# Side-chain changes in a minibinder for 5-formyltetrahydrofolate cyclo-ligase

The target is 5-formyltetrahydrofolate cyclo-ligase from a Gammaproteobacteria bacterium.

Target sequence: MVQASRKALRSQRRGLSQTEQRRAAEAVAQSAKHLIASLNLRTLGAYWPNDGELSGLPILQEALVLGLTCTLPIISNQSLTFARIGPTTRFHPNRYEILEPIQDADSEVPLLQHDALFMPLVGFNETGARLGMGGGYYDRTLAHCLAEPKRPVLIGLAHGFQQCSFPTNPWDIPLDYVLTPEEIFQIKIE

Starting binder sequence: MKRKKEFKKYEKQQDKFIEIYKKLKKRDGMSSGERKLLYFLIMFFKFHILEGYQNLFRNFPYF

This is the structural model for those sequences.
């Protein structure tokens, strides 16, 4: 497997047209709908797409109409917290120009109450390793899940070209699934 | 920063969609299907508007 750099992969995904990204997001949303139903997922976190990331917002759009609890992340120190979203939620850019829900007193949903997280990535491999932007926000947020008997299902959203080889660390938390416009990768469950 | 100035327009648009939702949610006589459609449309347009903000400079051919 050819090793790819983070920079090259980011450049390739930024090169996708608006139409290509929309079609990819719609295709992935259909796979996600199937997975949500088959796994009976009720509380879902996703992300606001940035820097050419494949959008999970159509997944949340459909989940919200079905009455599921949906969250988006907020940067908290060097980690993420998650806020419930709905029709009255306001959004504002954070210090990285990524949109975040403006949290009210009752909107936070603890990480371990999520059935699944849809996660962005720069790359992924056949063992479920995820290459991110390098800031470590998801890794730090998920670090304590290794000690918990129950954790969210981790679902990466990706374009097919993002499947590649890259260096990994033993403390990285692998994805359980990766959804591309073409297929669902179910990573070995042990 | 220029992005913060641009975002003020989107703040006002968000407030308008929230106001519309609150007014229509109060209406008597809406069916369950009509309420789901209202929910869908408000979230769809809010996401659409905000995605437009984030994509403003990605495909901005005049810069």
């Amino acid at each position: 497997m050819v090793q790819a750099s983070r920079k090259a992969l980011r450049s390739q995904r930024r090169g996708l047209s608006q139409t290509e990204q929309r079609r990819a997001a719609e295709a992935v949303a259909q796979s996600a709908k199937h997975l949500i139903a088959s796994l009976n997922l009720r509380t879902l976190g996703a992300y606001w797409p940035n820097d050419g990331e494949l959008s999970g917002l159509p997944i949340l759009q459909e989940a919200l109409v079905l009455g599921l609890t949906c969250t988006l992340p907020i940067i908290s120190n060097q980690s993420l917290t998650f806020a419930r979203i709905g029709p009255t939620t306001r959004f504002h850019p954070n210090r990285y120009e990524i949109l975040e829900p403006i949290q009210d007193a009752d909107s936070e949903v603890p990480l371990l109450q999520h059935d699944a997280l849809f996660m962005p990535l720069v790359g992924f491999n056949e063992t479920g390793a995820r290459l991110g932007m390098g800031g470590g926000y998801y890794d730090r947020t998920l670090a304590h899940c290794l000690a918990e008997p129950k954790r969210p299902v981790l679902i990466g959203l990706a374009h097919g070209f993002q499947q590649c080889s890259f260096p990994t660390n033993p403390w990285d938390i692998p994805l359980d699934y990766v959804l591309t416009p073409e297929e669902i990768f179910q990573i070995k469950i042990e | 920063m220029k992005r913060k100035k641009e975002f003020k327009k989107y703040e006002k648009q968000q407030d308008k969609f929230i106001e519309i939702y609150k007014k229509l949610k109060k209406r008597d006589g809406m069916s369950s299907g009509e309420r789901k459609l209202l929910y869908f449309l408000i979230m769809f347009f809010k996401f659409h508007i905000l995605e437009g903000y984030q994509n403003l400079f990605r495909n901005f051919p005049y810069f």

All structures and effects described here come from a computational model and, however plausible, have not been checked by experiment.

## Glycine 52 to glutamate

The first mutant changes glycine 52 to glutamate in the binder's second helix, where Gly52 makes no lasting contact with the target.

It is predicted to bind more tightly than the starting design and becomes the reference, the design on which subsequent changes are made. Glu52 has no lasting contact either, so the interface does not explain the gain. Glutamate favors a helix more than glycine does and may steady the binder.

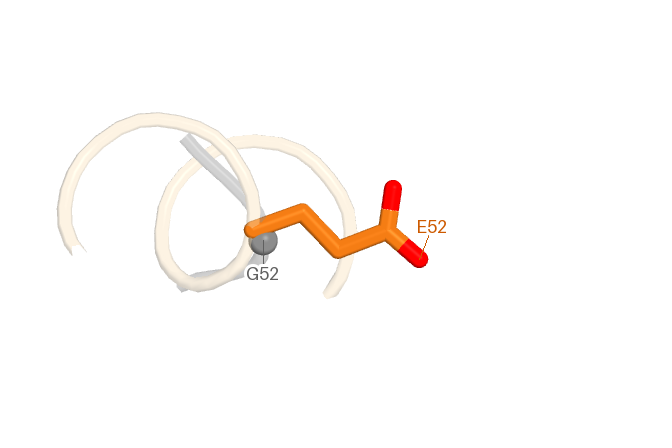
Glycine 52 to glutamate, with no target residue close enough to draw; close-ups show the old side chain in gray, the new in orange and target residues in blue. Here and below, any dashes link polar atoms that lie close in one sampled model; the description keeps to bonds found in a majority of the models.

## Arginine 58 to isoleucine and phenylalanine 63 to leucine

Both changes lie in the binder's loop tail. Arg58 grazes the target's Gln21, and Phe63 has no steady partner.

Predicted binding is essentially unchanged, so the reference stays. Ile58 brushes the target's Asn50 and Asp51, while Leu63 remains unengaged. Such glancing contacts probably contribute little.

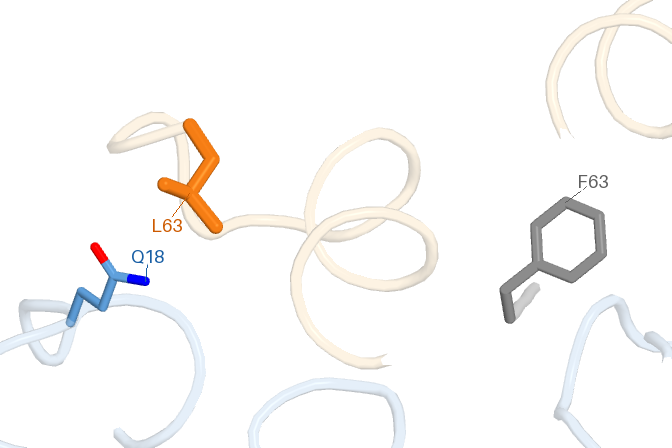
Phenylalanine 63 to leucine near the target's Gln18, with the old binder laid onto the new pose.

## Leucine 50 to phenylalanine

Leu50, in the binder's second helix, rests against the target's hydrophobic Trp48, Phe91 and Leu99.

With phenylalanine here, the mutant is predicted to bind about as well as the reference, and the change is not kept. The ring meets the same partners. The binder's Phe47 gains the target's Gln61, but its Phe7 and Tyr53 lose the target's Leu99. The patch seems to accept either side chain without rewarding extra bulk.

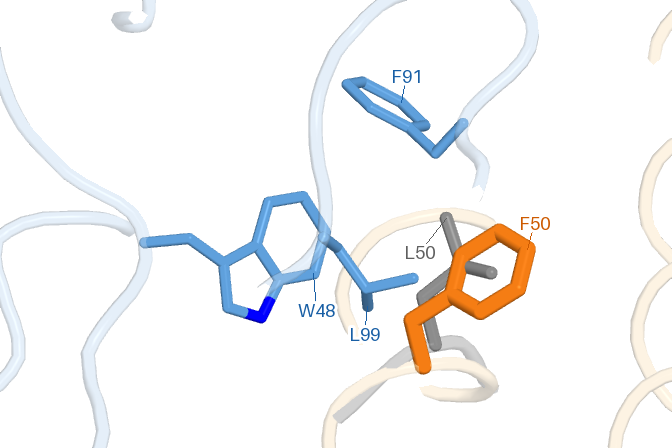
Leucine 50 to phenylalanine beside the target's Trp48, Phe91 and Leu99.

## Phenylalanine 7 to leucine and isoleucine 18 to tyrosine

In the binder's first helix, Phe7 lies against the target's His92, Pro93 and Leu99, and Ile18 against its Thr88 and Arg90.

This mutant is predicted to bind far more weakly and is discarded. The model cannot place it reliably, so its contacts are unknown. Leucine may cover too little surface, or tyrosine may crowd its neighbors, but the two effects cannot be separated.

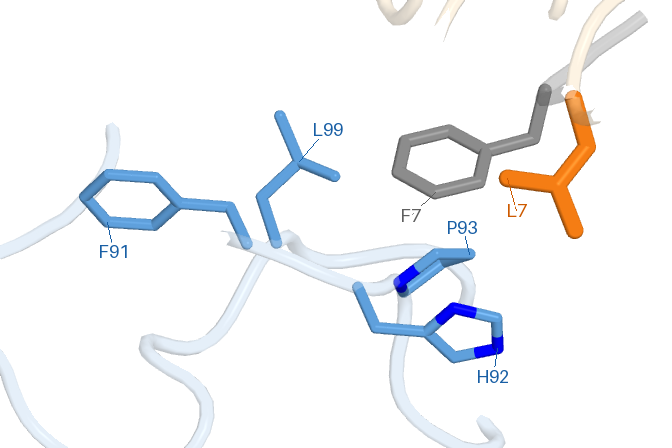
Phenylalanine 7 to leucine, with the target's Phe91, His92, Pro93 and Leu99.

## Tyrosine 21 to methionine and methionine 43 to leucine

The binder's Tyr21, in the first helix, covers Pro87 and Thr88 of a target loop. From the second helix, Met43 reaches the target's Leu64, Gly86 and Pro87.

Much weaker binding is predicted, and both changes are dropped. Met21 keeps the tyrosine's partners, but Leu43 misses Gly86. Although contacts form elsewhere, the binder's Ile42 leaves Pro87, its Lys46 loses a hydrogen bond to the Gly86 backbone, and its Phe40 backbone loses one to the target's Gln61. Either the missing ring or the branched leucine could spoil the fit around this loop.

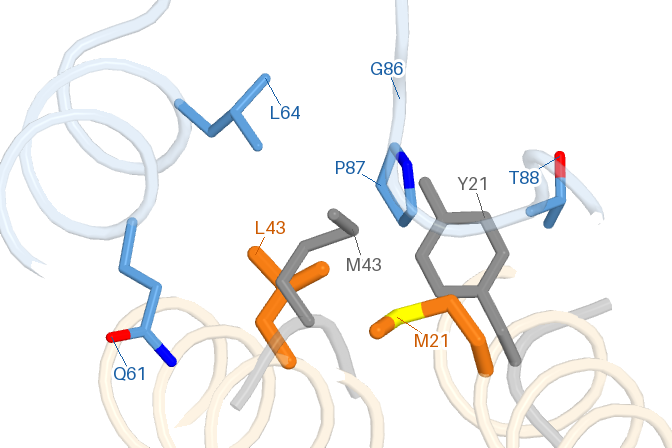
Tyrosine 21 to methionine and methionine 43 to leucine, with the target's Gln61, Leu64, Gly86, Pro87 and Thr88.

## Arginine 3 to phenylalanine and phenylalanine 47 to leucine

Arg3, early in the binder's first helix, forms a salt bridge with the target's Glu97. Phe47, in the second helix, nestles against the target's Trp48, Leu57 and Ile85.

The pair is predicted to bind far more weakly, leaving the reference in place. Phe3 touches the target's Pro93, Glu97 and Leu99 but cannot pair with a charge. Of the old partners at position 47, leucine retains only Trp48. Either loss could matter.

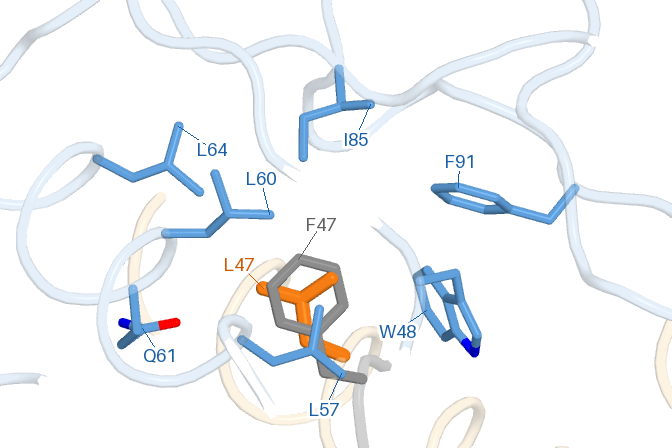
Phenylalanine 47 to leucine among target residues including Trp48, Leu57, Ile85 and Phe91.

## Aspartate 15 to glutamate and phenylalanine 47 to leucine

Here the binder's Phe47, which contacts the target's Trp48, Leu57 and Ile85, again becomes leucine. The accompanying change is at Asp15, a first-helix residue that forms a salt bridge with the target's Arg90.

The prediction shows no appreciable difference, and neither change is adopted. Glu15 preserves the bridge and also lies along Arg90, while Leu47 meets the target's Trp48, Gln61 and Phe91. Leucine can therefore be tolerated here. That points to the loss of Arg3 as the previous mutant's problem, unless Glu15 is compensating.

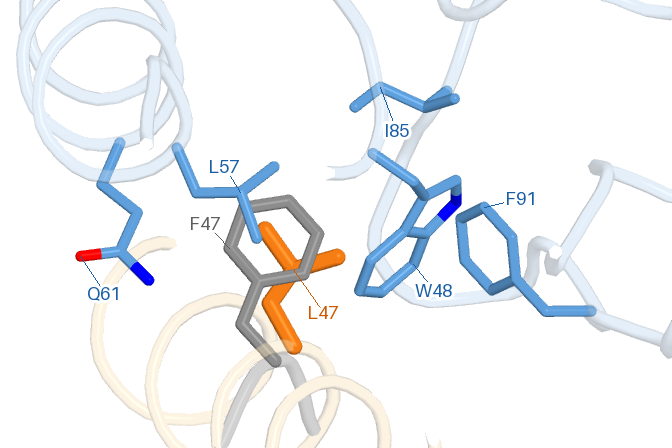
Phenylalanine 47 to leucine, with the target's Trp48, Leu57, Gln61, Ile85 and Phe91.

## Tyrosine 21 to valine and lysine 36 to arginine

The binder's Tyr21 sits on the target's Pro87 and Thr88, whereas Lys36, in the second helix, only skims the target's Val65.

This mutant is predicted to bind more weakly and is set aside. Val21 and Arg36 keep the same partners, but the binder's Lys22, Tyr39 and Ile42 lose the target's Thr88, Leu64 and Pro87, respectively. Because lysine to arginine preserves the charge, the missing ring is the likelier cause. Aromatic faces stack well on proline.

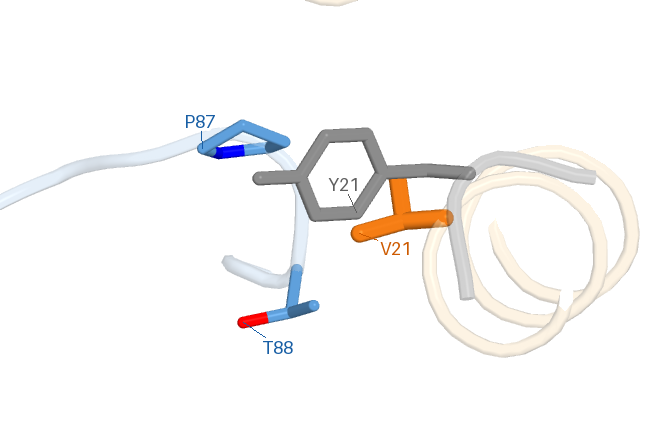
Tyrosine 21 to valine beside the target's Pro87 and Thr88.

## Tyrosine 39 to isoleucine and leucine 50 to phenylalanine

Both positions are in the binder's second helix. Tyr39 contacts the target's Leu64 and Pro87, and Leu50 its Trp48, Phe91 and Leu99.

Tighter binding is predicted, and this mutant becomes the reference. Ile39 keeps the old partners and adds the target's Val65, against which the binder's Lys36 now also settles. Phe50 meets the same residues as leucine did. Since that change alone made no difference, Ile39 probably supplies the gain, its compact hydrocarbon side chain suiting the target's leucine and valine.

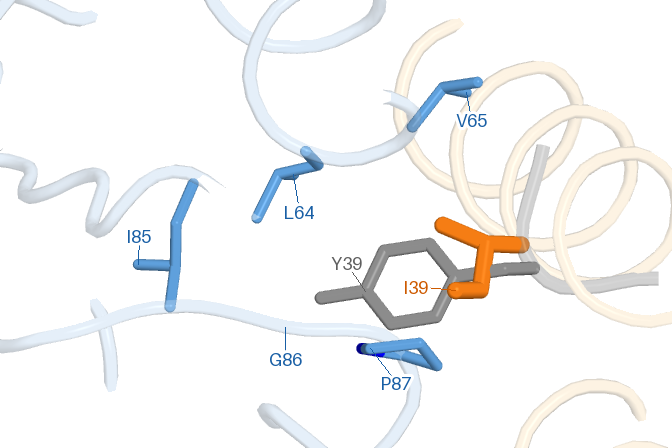
Tyrosine 39 to isoleucine among target residues including Leu64, Val65 and Pro87.

## Tyrosine 21 to threonine and arginine 58 to histidine

In the current reference, the binder's Tyr21 still covers the target's Pro87 and Thr88, and Arg58 in the tail hydrogen-bonds to the backbone of the target's Arg14.

The mutant is predicted to bind much more weakly and is rejected. Thr21 reaches only Thr88, His58 finds no steady partner, and the binder's Lys22 and Lys46 lose packing on the same target loop. Position 58 tolerated a change earlier, whereas every mutant lacking Tyr21 has suffered. The tyrosine thus looks important, although it has never been changed alone.

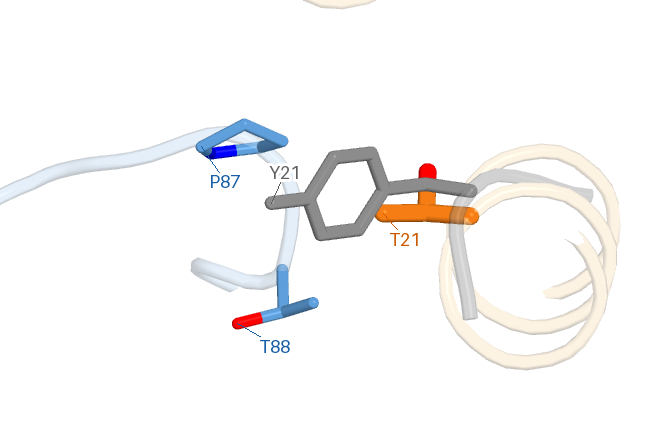
Tyrosine 21 to threonine beside the target's Pro87 and Thr88.

## Aspartate 15 to leucine

This change replaces the binder's Asp15, the salt-bridge partner of the target's Arg90, with an uncharged side chain.

Predicted binding stays about level, and aspartate is retained. Leu15 leans against Arg90, whose long side chain offers some nonpolar surface. That packing may offset the lost bridge, or the bridge may be worth little.

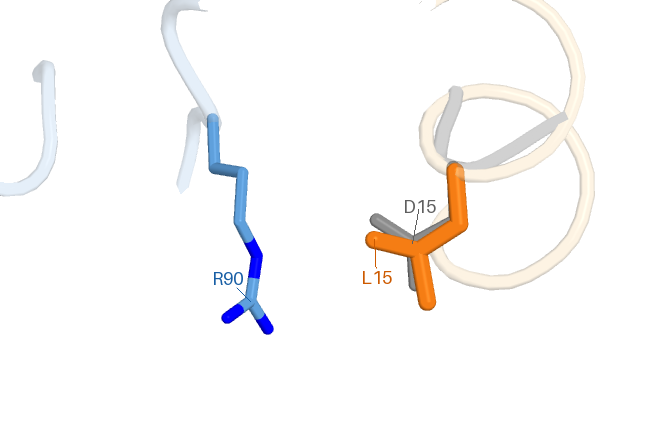
Aspartate 15 to leucine next to the target's Arg90.

## Glutamate 6 to leucine

Glu6, in the binder's first helix, has no persistent contact with the target.

The leucine mutant is predicted to bind much like the reference and is not carried forward. Leu6 also finds no partner, so its hydrophobic surface presumably has nothing on the target to bury itself against.

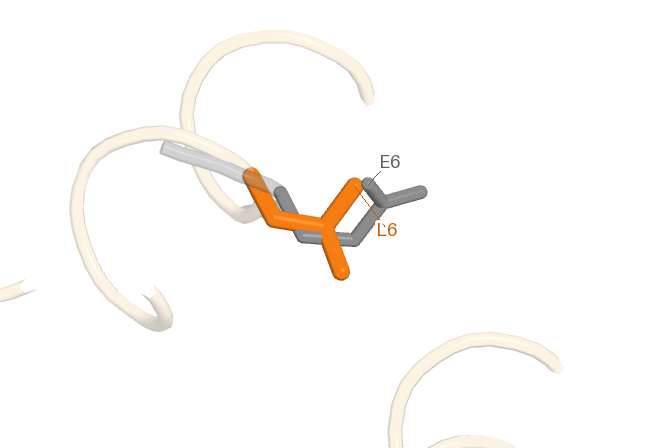
Glutamate 6 to leucine, with no target residue close enough to draw.

## Phenylalanine 47 to tyrosine

The binder's Phe47 now rests on the target's Trp48 and Leu57. Tyrosine adds a hydroxyl to its ring.

The result is weaker predicted binding, so phenylalanine stays. Tyr47 keeps both partners, but the binder's Ile39 loses the target's Val65, and its Gln54 loses a hydrogen bond to the backbone of the target's Pro49. A site that accepts phenylalanine or leucine may accommodate a polar tip poorly, nudging the helix.

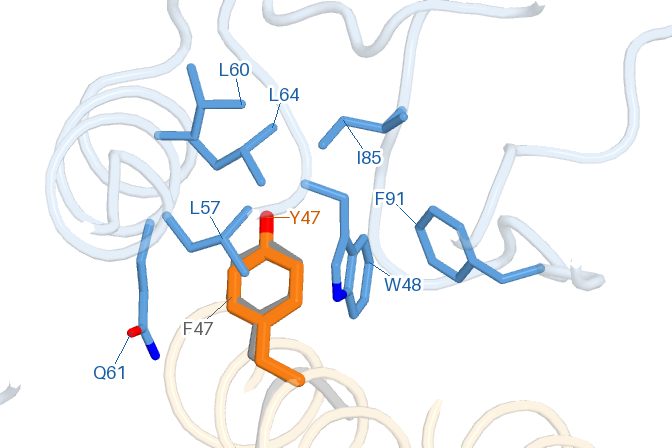
Phenylalanine 47 to tyrosine among target residues including Trp48, Leu57, Ile85 and Phe91.

## Phenylalanine 50 to leucine and asparagine 59 to lysine

The binder's Phe50, lying against the target's Trp48, Phe91 and Leu99, returns to leucine. Asn59, in the tail, has no stable target contact.

This mutant is predicted to bind more tightly and takes over as the reference. Leu50 keeps the same partners, the binder's Phe7 regains the target's Leu99, and its Gln14 and Phe47 now rest on the target's Phe91. Lys59 just reaches the target's Asp51. Charge attraction may help, as may the room freed by the smaller leucine, but neither change is isolated in this background.

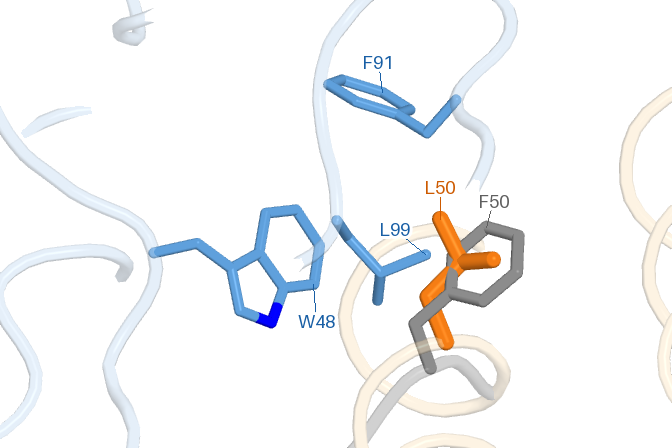
Phenylalanine 50 to leucine beside the target's Trp48, Phe91 and Leu99.

## Methionine 43 to alanine and asparagine 55 to glutamate

In the binder's second helix, Met43 spans the target's Leu64, Gly86 and Pro87, while Asn55 has no regular partner.

Far weaker binding is predicted, and the reference stands. Ala43 scarcely reaches the target's Gln61 and Leu64, Glu55 remains unengaged, and the binder shifts position. Its Lys46 loses packing on Pro87, and its Gln54 a hydrogen bond to the target's Asn50. A gap left by methionine is the likeliest cause, though the added charge may contribute.

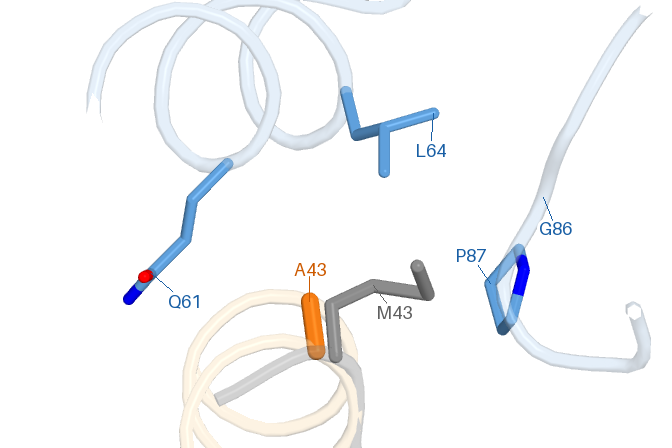
Methionine 43 to alanine, with the target's Gln61, Leu64, Gly86 and Pro87.

## Phenylalanine 63 to tyrosine

Phe63 ends the binder's tail and makes no sustained contact with the target.

Tyrosine leaves predicted binding practically the same and is not kept. It too stays unengaged, consistent with the earlier tolerance of leucine here.

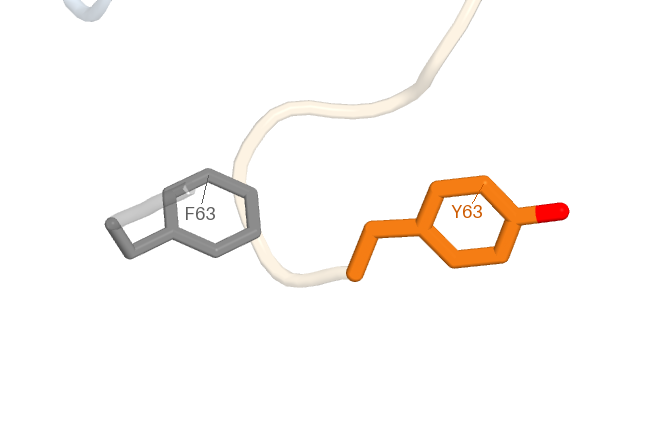
Phenylalanine 63 to tyrosine, with the old binder laid onto the new pose and no target residue close enough to draw.

## Tyrosine 10 to phenylalanine and leucine 56 to lysine

Neither Tyr10, in the binder's first helix, nor Leu56, in its second, touches the target consistently.

The mutant is predicted to bind more weakly, and both changes are dropped. The new residues also lack steady partners, although the binder's Gln54 loses its hydrogen bond to the target's Asn50. The contacts do not reveal why; an effect on the binder's own shape is possible.

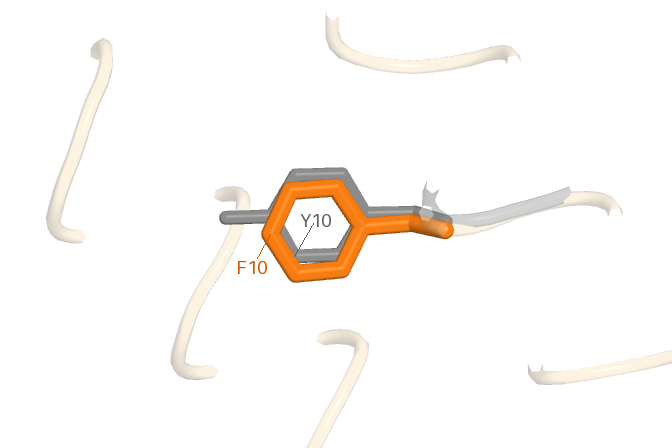
Tyrosine 10 to phenylalanine, with no target residue close enough to draw.

## The resulting design

The best design overall carries glycine 52 to glutamate, tyrosine 39 to isoleucine and asparagine 59 to lysine, with leucine restored at position 50. Its interface is modelled with confidence, and it is predicted to bind far more tightly than the starting design.

Final binder sequence: MKRKKEFKKYEKQQDKFIEIYKKLKKRDGMSSGERKLLIFLIMFFKFHILEEYQNLFRKFPYF

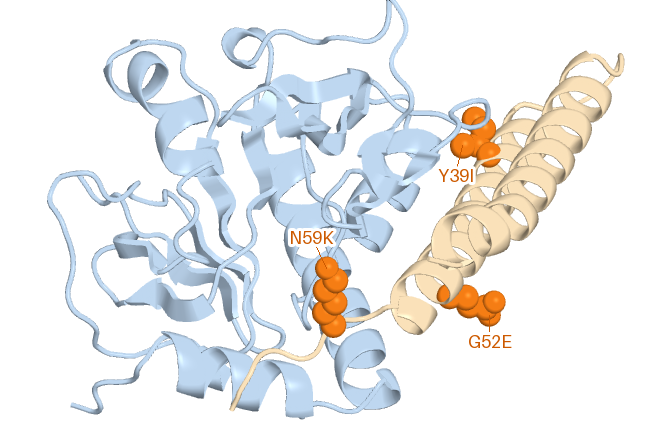
The whole final complex, with the target in pale blue, the binder in pale orange and side chains that differ from the start as orange spheres.

## What the predictions favor against this target

The predictions favor close packing around the target's Gly86, Pro87 and Thr88, with an aromatic ring at binder position 21 and a long, flexible methionine at 43. The binder's Lys46 adds hydrogen bonds to that loop's backbone. Beside it, the target's Leu64 and Val65 suit a compact isoleucine at 39.

Around the target's Trp48, Leu57, Phe91 and Leu99, binder positions 47 and 50 call for nonpolar side chains, with phenylalanine and leucine, respectively, in the best design. The binder's Gln54 anchors the edge through hydrogen bonds to the target's Trp48, Pro49 and Asn50. In the first helix, the predictions support keeping Arg3 opposite the target's Glu97, along with Phe7 and Ile18, though this evidence comes from paired changes. Position 15 accepts either an acid or leucine. Away from the main contacts, glutamate is preferred to glycine at 52, and lysine at 59 may help.

The changes to avoid are those that shrink or branch the side chains at 21 and 43, add a hydroxyl at 47 or remove the positive charge at 3.